Nanobody substitutions against a Corynebacterium DUF2190 domain-containing protein

The target is a DUF2190 domain-containing protein from Corynebacterium, or possibly one domain of it.

Target sequence: MSAINIVTERGPRTFKAVKDIKGGQIVMAGDGGVEPATADAEKVIGVAITDGGPQTAPEDNNLVVQKPEHVAVAYSGMEVYLETTAQLTFGDKVGADAEGKAKAYSAGSVVGVVTDQAPSATRALVRLD

Starting nanobody (VHH), numbered sequentially along the chain: QVQLVESGGGLVQAGGSLRLSCAASGFTSSYDDDAWYRQAPGKEREWVAAISLSGKNIRYADSVKGRFTISRDNAKNTVYLQMNSLKPEDTAVYYCNVGILLTPLEKEEYWGQGTQVTVSA

Co-folded model of the target and the binder:
């Protein structure tokens, strides 16, 4: 019997942040990139694992520490810790809520499932769809 | 470095009460919760209760709902577990747990050394 070849899972992908994004937020498609997901978002891309946002042009005589224009986004098959807006339980299907947070699925994209057997009061480990 | 020290365990008769404390030192801010776990002899460690940093989000395992109350005093950096109506099956070593989220993909966990609770029939 020949063995099945295992295709390596994809790692995080980089997307332009069209609005300010903090690592840990669920992100959705925006105009030319990604932005924090809203409640029941239908175009979820994944979960940002780095901070990012639109760049401002450098000004003369100023040193400005810019955040990166792009964010790394975890998606399908990765497990990430998400901030929750309500308590979740092992095996719950997960959807987006306001500010890129997570809730029990109601509408929009399925973000993933809770794989943490005892999620904390404000966070859950979620395997992304 | 975070250190967690549990106290308040002991021997108590069924129906009695104990209050456990978990004092943290070296703690840096995080979004993670504090939790209590327990491990009875010969069994796997099980989750008991969790409380958010703000104190507003609280969860209990079904086996302890209505009997145990978790609370916190952030000025003292201490989490409490009030255990009422204790049963012999609550006999276990109780551990305090704190998770610190380094990135959305990576969490560090800290555990105390545990405090023994023994409930006699």
């Amino acid at each position: 019997m020949s063995a099945i070849n295992i295709v390596t899972e994809r790692g995080p992908r980089t997307f332009k942040a069209v609005k300010d994004i903090k690592g840990g937020q669920i992100v959705m498609a925006g105009d030319g990139g990604v932005e924090p997901a809203t409640a029941d978002a239908e175009k979820v891309i994944g979960v940002a694992i780095t901070d990012g946002g639109p760049q401002t042009a450098p000004e003369d005589n100023n040193l400005v520490v810019q955040k990166p224009e792009h964010v790394a986004v975890a998606y399908s098959g990765m497990e990430v810790y998400l901030e929750t807006t309500a308590q979740l339980t092992f095996g719950d299907k997960v959807g987006a809520d306001a500010e890129g947070k997570a809730k029990a699925y109601s509408a929009g994209s399925v973000v993933g499932v809770v794989t943490d057997q005892a999620p904390s009061a404000t966070r859950a480990l979620v395997r992304l769809d | 470095q975070v250190q967690l020290v549990e106290s308040g365990g002991g021997l108590v008769q069924a129906g009695g009460s104990l209050r456990l404390s978990c004092a943290a030192s070296g703690f840096t801010s995080s979004y993670d919760d504090d939790a209590w776990y327990r491990q009875a002899p010969g069994k796997e460690r099980e989750w008991v209760a969790a409380i958010s940093l703000s104190g507003k989000n609280i969860r209990y395992a079904d086996s302890v709902k209505g009997r145990f109350t978790i609370s916190r005093d952030n000025a003292k950096n201490t989490v409490y577990l009030q255990m009422n109506s204790l049963k012999p099956e609550d006999t276990a070593v109780y551990y305090c747990n704190v998770g610190i989220l380094l990135t959305p993909l990576e969490k560090e966990e800290y555990w105390g050394q545990g405090t023994q609770v023994t409930v006699s029939a």

All structures and outcomes here come from computation, and none from measurement.

The first candidate is K107E, at a CDR3 lysine that rests against target Y81. It underperforms the starting design in silico. The glutamate variant cannot be placed on the target with confidence. Lysine's long, positively charged side chain plausibly suits an aromatic ring better than a shorter, negatively charged one does.

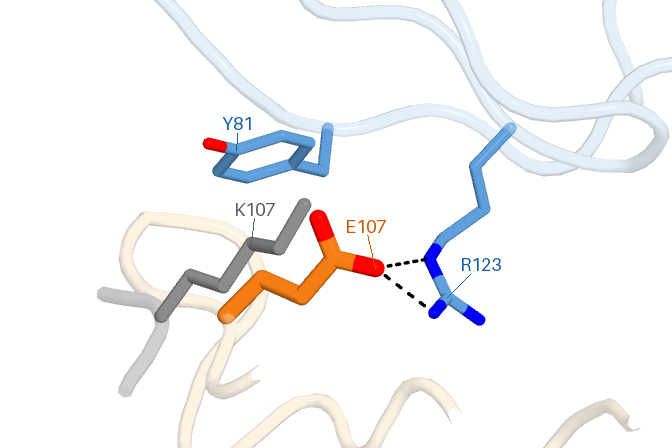
K107E near target Y81 and R123, with the old side chain in gray, the new one in orange and target residues in blue. Only one of the repeated predictions is pictured each time, with dashes for its possible hydrogen bonds; a bond that most other predictions lack is treated as absent in the text.

L105E changes a CDR3 leucine that sits against target I49, M78 and V80. Predicted affinity is lower than for the starting design, and no reliable binding geometry emerges. These target residues form a hydrophobic patch, where a carboxylate would probably have to shed water without gaining a polar partner.

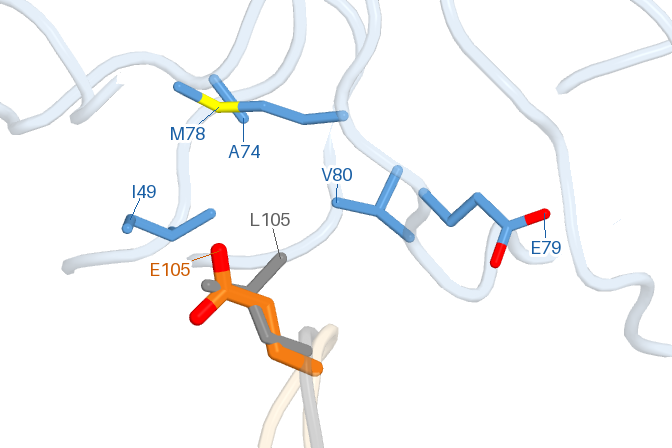
L105E beside target I49, A74, M78, E79 and V80.

P104K replaces the CDR3 proline that lies against target G23, G24 and I49 and shares a backbone-to-backbone hydrogen bond with target Y81. The candidate comes out behind the starting design in the prediction, with an uncertain placement. A flexible, charged lysine may fit this largely nonpolar surface poorly, and the loop also loses proline's restraint.

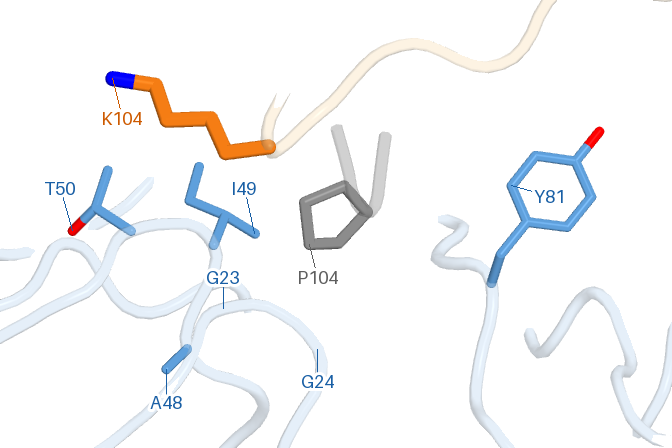
P104K laid onto the earlier design's pose, near target G23, G24, I49 and Y81.

D33I+L105V alters two loops. In CDR1, D33 hydrogen bonds to target S120 and T122 and to the backbone of A121 and T122, while binder L105 covers the hydrophobic patch. The pair is inferior to the starting design by the score and gives no dependable complex. Isoleucine cannot make aspartate's side-chain hydrogen bonds, and valine has less reach than leucine, so either could be responsible.

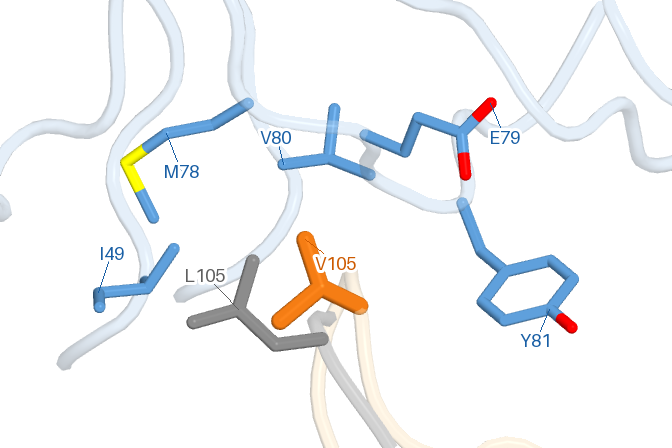
L105V laid onto the earlier design's pose, near target I49, M78 and V80.

Y31P replaces a CDR1 tyrosine that only grazes target R123. It outperforms the starting design in silico and becomes the best design so far. P31 makes no lasting contact with the target, although framework W47 gains packing against target P119. The contacts do not readily explain the gain; proline may help by restricting the shape of CDR1.

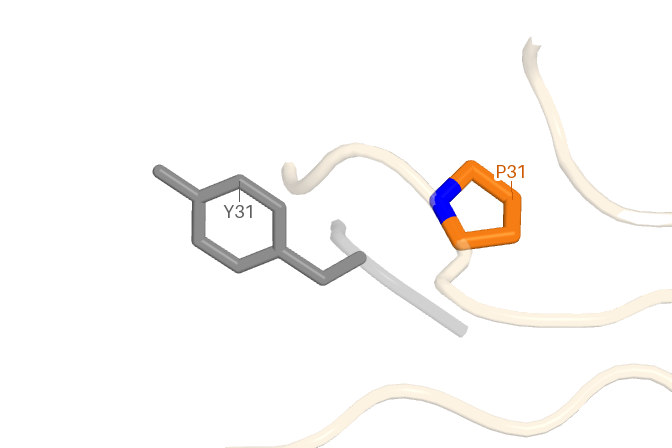
Y31P, with the old binder laid onto the new pose and no target residue close enough to draw.

With P31 carried forward, S52Y enlarges a CDR2 serine that lightly touches target A121 and T122. Predicted affinity is far lower than for the best design so far. No convincing binding mode is found. The likely cause is crowding, with too little room for a tyrosine ring beside this target loop.

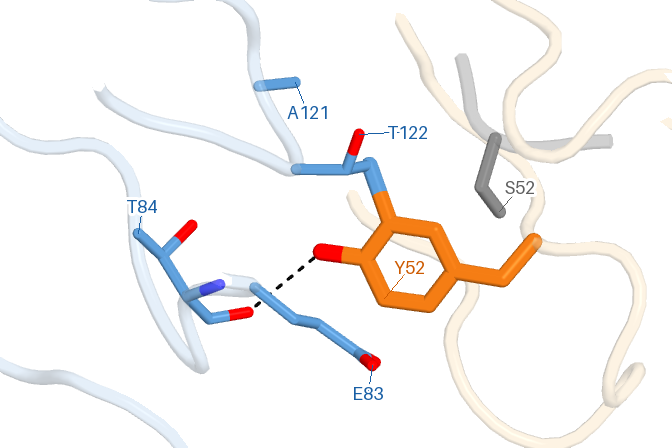
S52Y near target E83, T84, A121 and T122.

D32R+S52P+L105I changes all three CDRs. Binder D32 forms a salt bridge with target R123, binder S52 borders target A121 and T122, and binder L105 lies on the hydrophobic patch. The combination is computed to be strongly unfavorable, and its position on the target is unresolved. Repulsion between arginines, a proline-distorted CDR2 and a poorer fit for the β-branched isoleucine are all possible, but cannot be told apart.

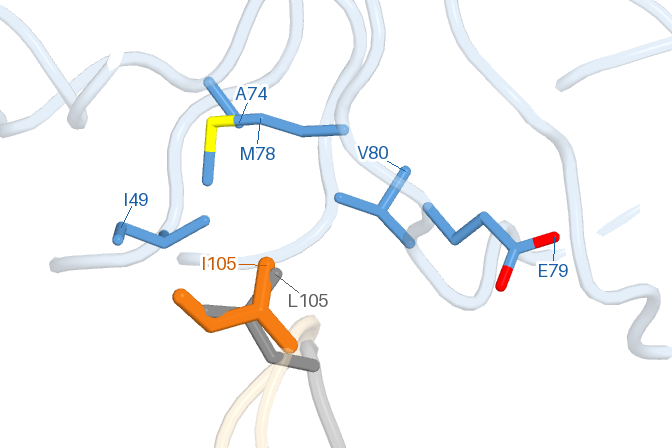
L105I beside target I49, A74, M78 and V80.

L101F exchanges a CDR3 leucine that contacts target Y81 and R123. It comes out ahead in the prediction and joins P31 in the best design so far. F101 keeps the same partners, and its flat ring probably suits the tyrosine ring and arginine's guanidinium group. Elsewhere, binder D33 gains packing against target S120, and binder W47 gains contact with target A118 and a hydrogen bond to the P119 backbone. Binder D32 loses its salt bridge, which suggests that this interaction is dispensable.

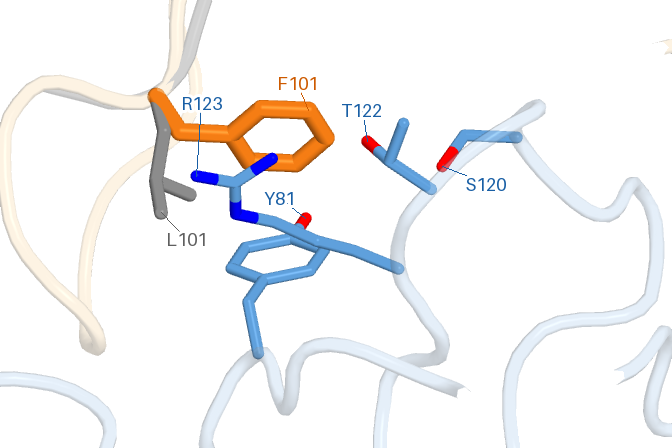
L101F among target Y81, S120, T122 and R123.

Next is N57D+P104V+E106H. In CDR2, N57 rests on target A121 and T122; in CDR3, P104 meets target G23, G24 and I49, and E106 skims target Y81. The candidate is inferior by the score to the best design so far. D57 and H106 keep their predecessors' contacts, while V104 retains the backbone hydrogen bond but loses target G23. Binder W47 loses its packing with target A118 and its hydrogen bond to P119, and binder L105 leaves target I49. The fit seems to loosen in several places, though no single substitution can be blamed.

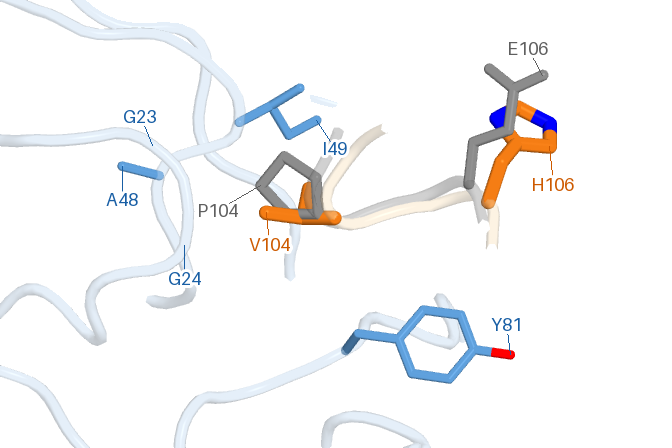
P104V+E106H near target G23, G24, I49 and Y81.

N57L+E106Y again replaces the asparagine on target A121 and T122 and the glutamate at the edge of target Y81. Predicted affinity is higher, and both substitutions are carried forward. L57 additionally reaches target T85, whereas Y106 stays peripheral. Binder A50 now meets target S120, binder R59 hydrogen bonds to the backbone of target A86, and the binder Y60 backbone bonds to target Q87, although binder L105 loses target M78. Leucine plausibly suits the methyl groups of the target's alanine and threonines, but its effect is not separated from that of Y106.

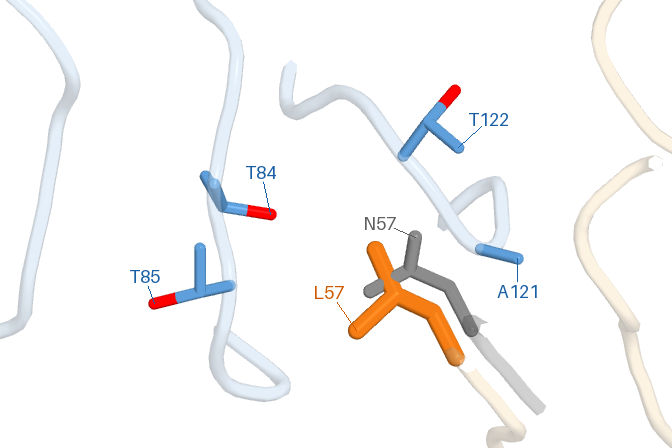
N57L beside target T84, T85, A121 and T122.

F101L restores leucine where the phenylalanine now touches target Y81, S120 and R123. It underperforms the best design so far in silico. L101 no longer reaches target S120. Binder D33 loses packing with target S120 and a hydrogen bond to T122, and binder W47 loses its bond to target P119, although binder L105 regains target M78. Together with the earlier L101F result, this suggests that the ring helps seat neighboring parts of the interface.

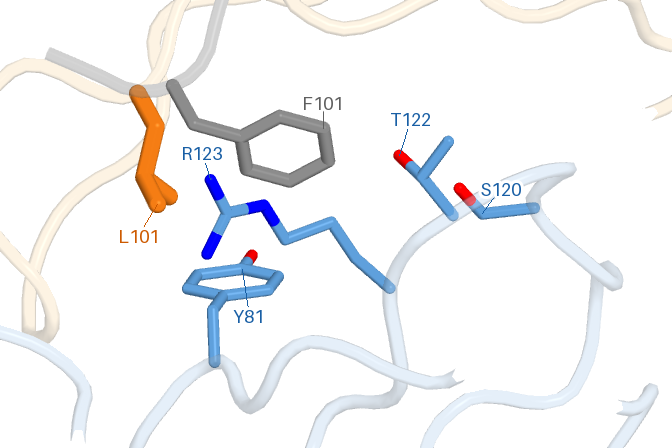
F101L among target Y81, S120, T122 and R123.

D32S+D33M removes two CDR1 carboxylates. Binder D32 by now only brushes target T122 and R123, while binder D33 packs and hydrogen bonds along target S120 to T122. The candidate comes out far behind in the prediction, without a trustworthy placement. Loss of the D33 hydrogen bonds is the likelier cause, as methionine cannot replace them, but neither substitution is tested alone.

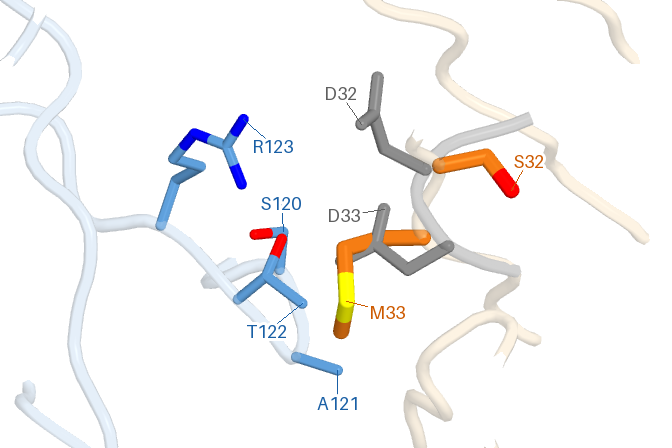
D32S+D33M laid onto the earlier design's pose, near target S120, A121, T122 and R123.

P104W puts tryptophan in place of the proline on target G23, G24 and I49. It is computed to be unfavorable against the best design so far. W104 keeps those contacts and the backbone bond to target Y81, and also reaches target E83 and R123, while binder L105 regains target M78. However, binder D33 loses its bond to the target T122 backbone, and binder A50 and L57 lose target S120 and T85, respectively. Accommodating the indole in this background may compromise the fit of CDR1 and CDR2.

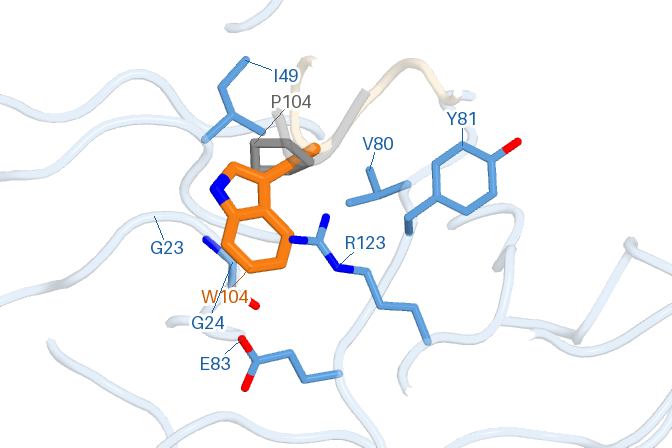
P104W near target G23, G24, I49, Y81, E83 and R123.

G99I+P104W+L105F enlarges three CDR3 residues. G99 has no persistent target contact, P104 sits as before, and L105 touches target I49 and V80. The candidate is superior by the score, and all three substitutions enter the best design so far. I99 just reaches target S120, W104 again extends to target E83 and R123, and F105 spans target I49, A74, M78 and V80. The CDR1 and CDR2 contacts survive this time. Fuller coverage of the hydrophobic patch may help, but the contributions of I99 and F105 are not separated.

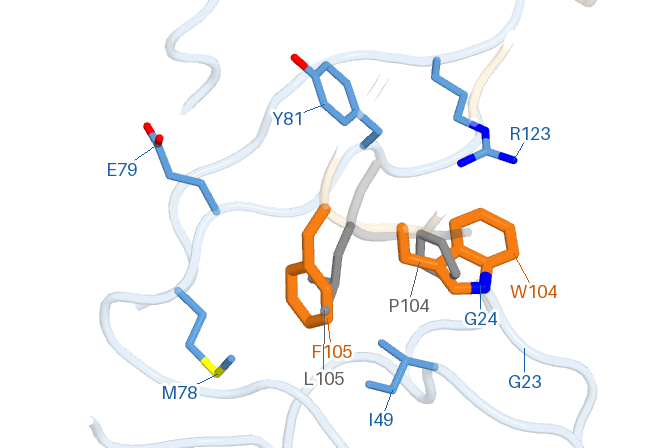
P104W+L105F near target G23, G24, I49, M78, Y81 and R123.

W104P returns proline to the position where tryptophan contacts target G23, G24, I49, E83 and R123. Predicted affinity is lower, so W104 stays. Proline retains only target G24, I49 and the Y81 backbone bond, and binder R59 loses its hydrogen bond to target A86. The value of tryptophan therefore appears to depend on its neighbors: it helps alongside binder I99 and F105, but hurts alongside G99 and L105.

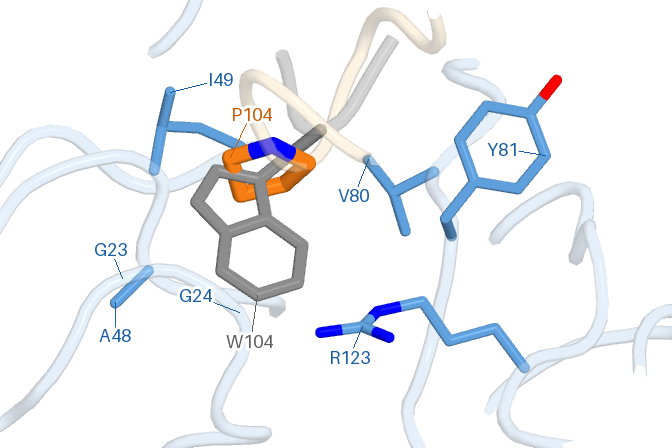
W104P near target G23, G24, I49, Y81 and R123.

D33L+I99Y replaces the aspartate bonded to target S120, A121 and T122 and the isoleucine that grazes target S120. It underperforms the best design so far in silico by a wide margin, and no credible complex is obtained. Leucine cannot supply the carboxylate's hydrogen bonds, and tyrosine may crowd the same target loop. Either or both could account for the result.

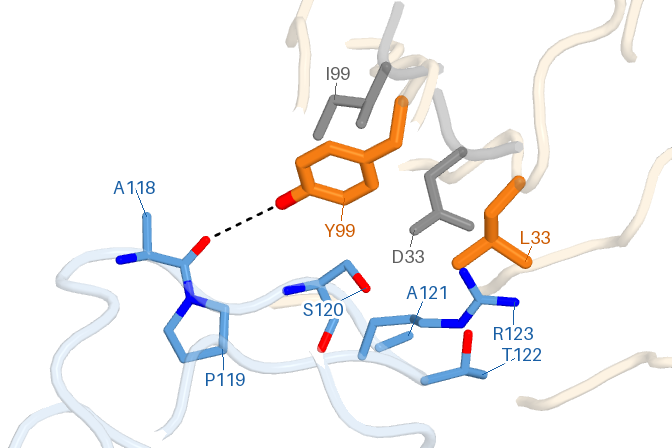
D33L+I99Y beside the target segment from A118 to R123.

F105Y adds a hydroxyl to the ring that covers target I49, A74, M78 and V80. It is far inferior by the score to the best design so far. Y105 leaves the patch and makes only glancing contact with target E79 and Y81. Binder W104 shifts from target G23 toward M78 and V80, while binder W47 and A50 lose target A118 and S120, respectively. The patch probably cannot bury a hydroxyl, and displacing the ring seems to disturb the wider interface.

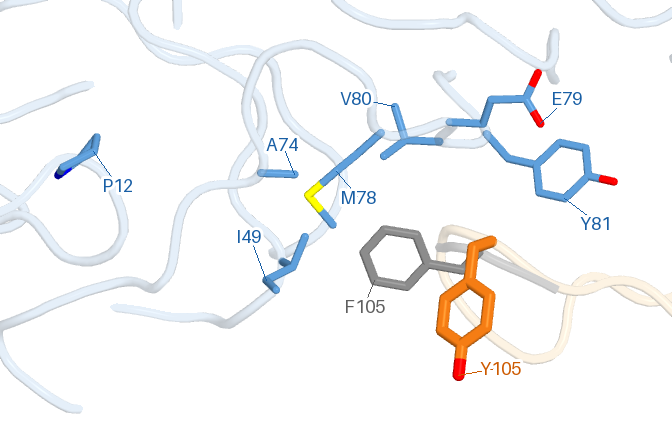
F105Y near target I49, A74, M78, E79, V80 and Y81.

The best design overall carries Y31P+N57L+G99I+L101F+P104W+L105F+E106Y. Its predicted affinity is far higher than that of the starting design, and its interface is modelled with confidence.

Final sequence: QVQLVESGGGLVQAGGSLRLSCAASGFTSSPDDDAWYRQAPGKEREWVAAISLSGKLIRYADSVKGRFTISRDNAKNTVYLQMNSLKPEDTAVYYCNVIIFLTWFYKEEYWGQGTQVTVSA

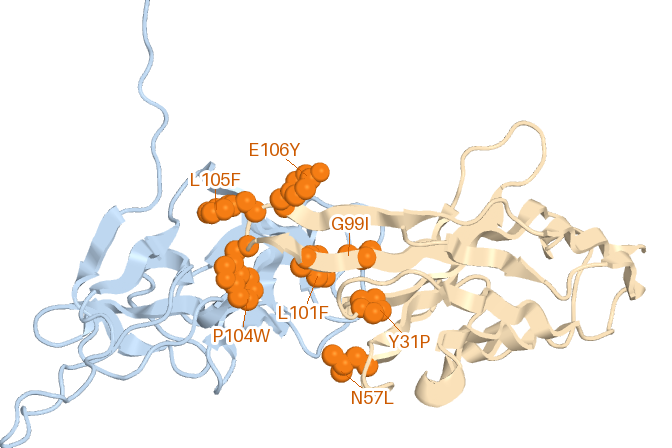
The whole final complex, with the target in pale blue, the binder in pale orange and side chains that differ from the start as orange spheres.

The predictions favor a binder that presents aromatic CDR3 side chains to the surface around target Y81. Position 105 does best in the combination containing phenylalanine, which covers target I49, A74, M78 and V80. Position 101 prefers phenylalanine to leucine against target Y81 and R123, and position 107 prefers lysine to glutamate. Position 104 supplies a backbone hydrogen bond to target Y81, with tryptophan favored over proline in the background containing I99 and F105.

At the target loop from A118 to T122, the predictions favor keeping binder D33 as a hydrogen-bond acceptor. Every candidate that replaces it falls behind, although each also carries another substitution. Around it, binder Y37, W47 and A50 provide packing, L57 offers a nonpolar surface between target T85 and A121, and binder R59 and Y60 hydrogen bonds reach target T85 to Q87. Proline is favored at binder position 31 despite making no steady contact.

The predictions argue against glutamate or tyrosine at binder position 105, lysine at 104, glutamate at 107, a bulky ring at 52 and, less directly, a hydrophobic residue at 33. They also caution against a larger side chain that gains local contacts while loosening the binder's hold on the target loop around S120.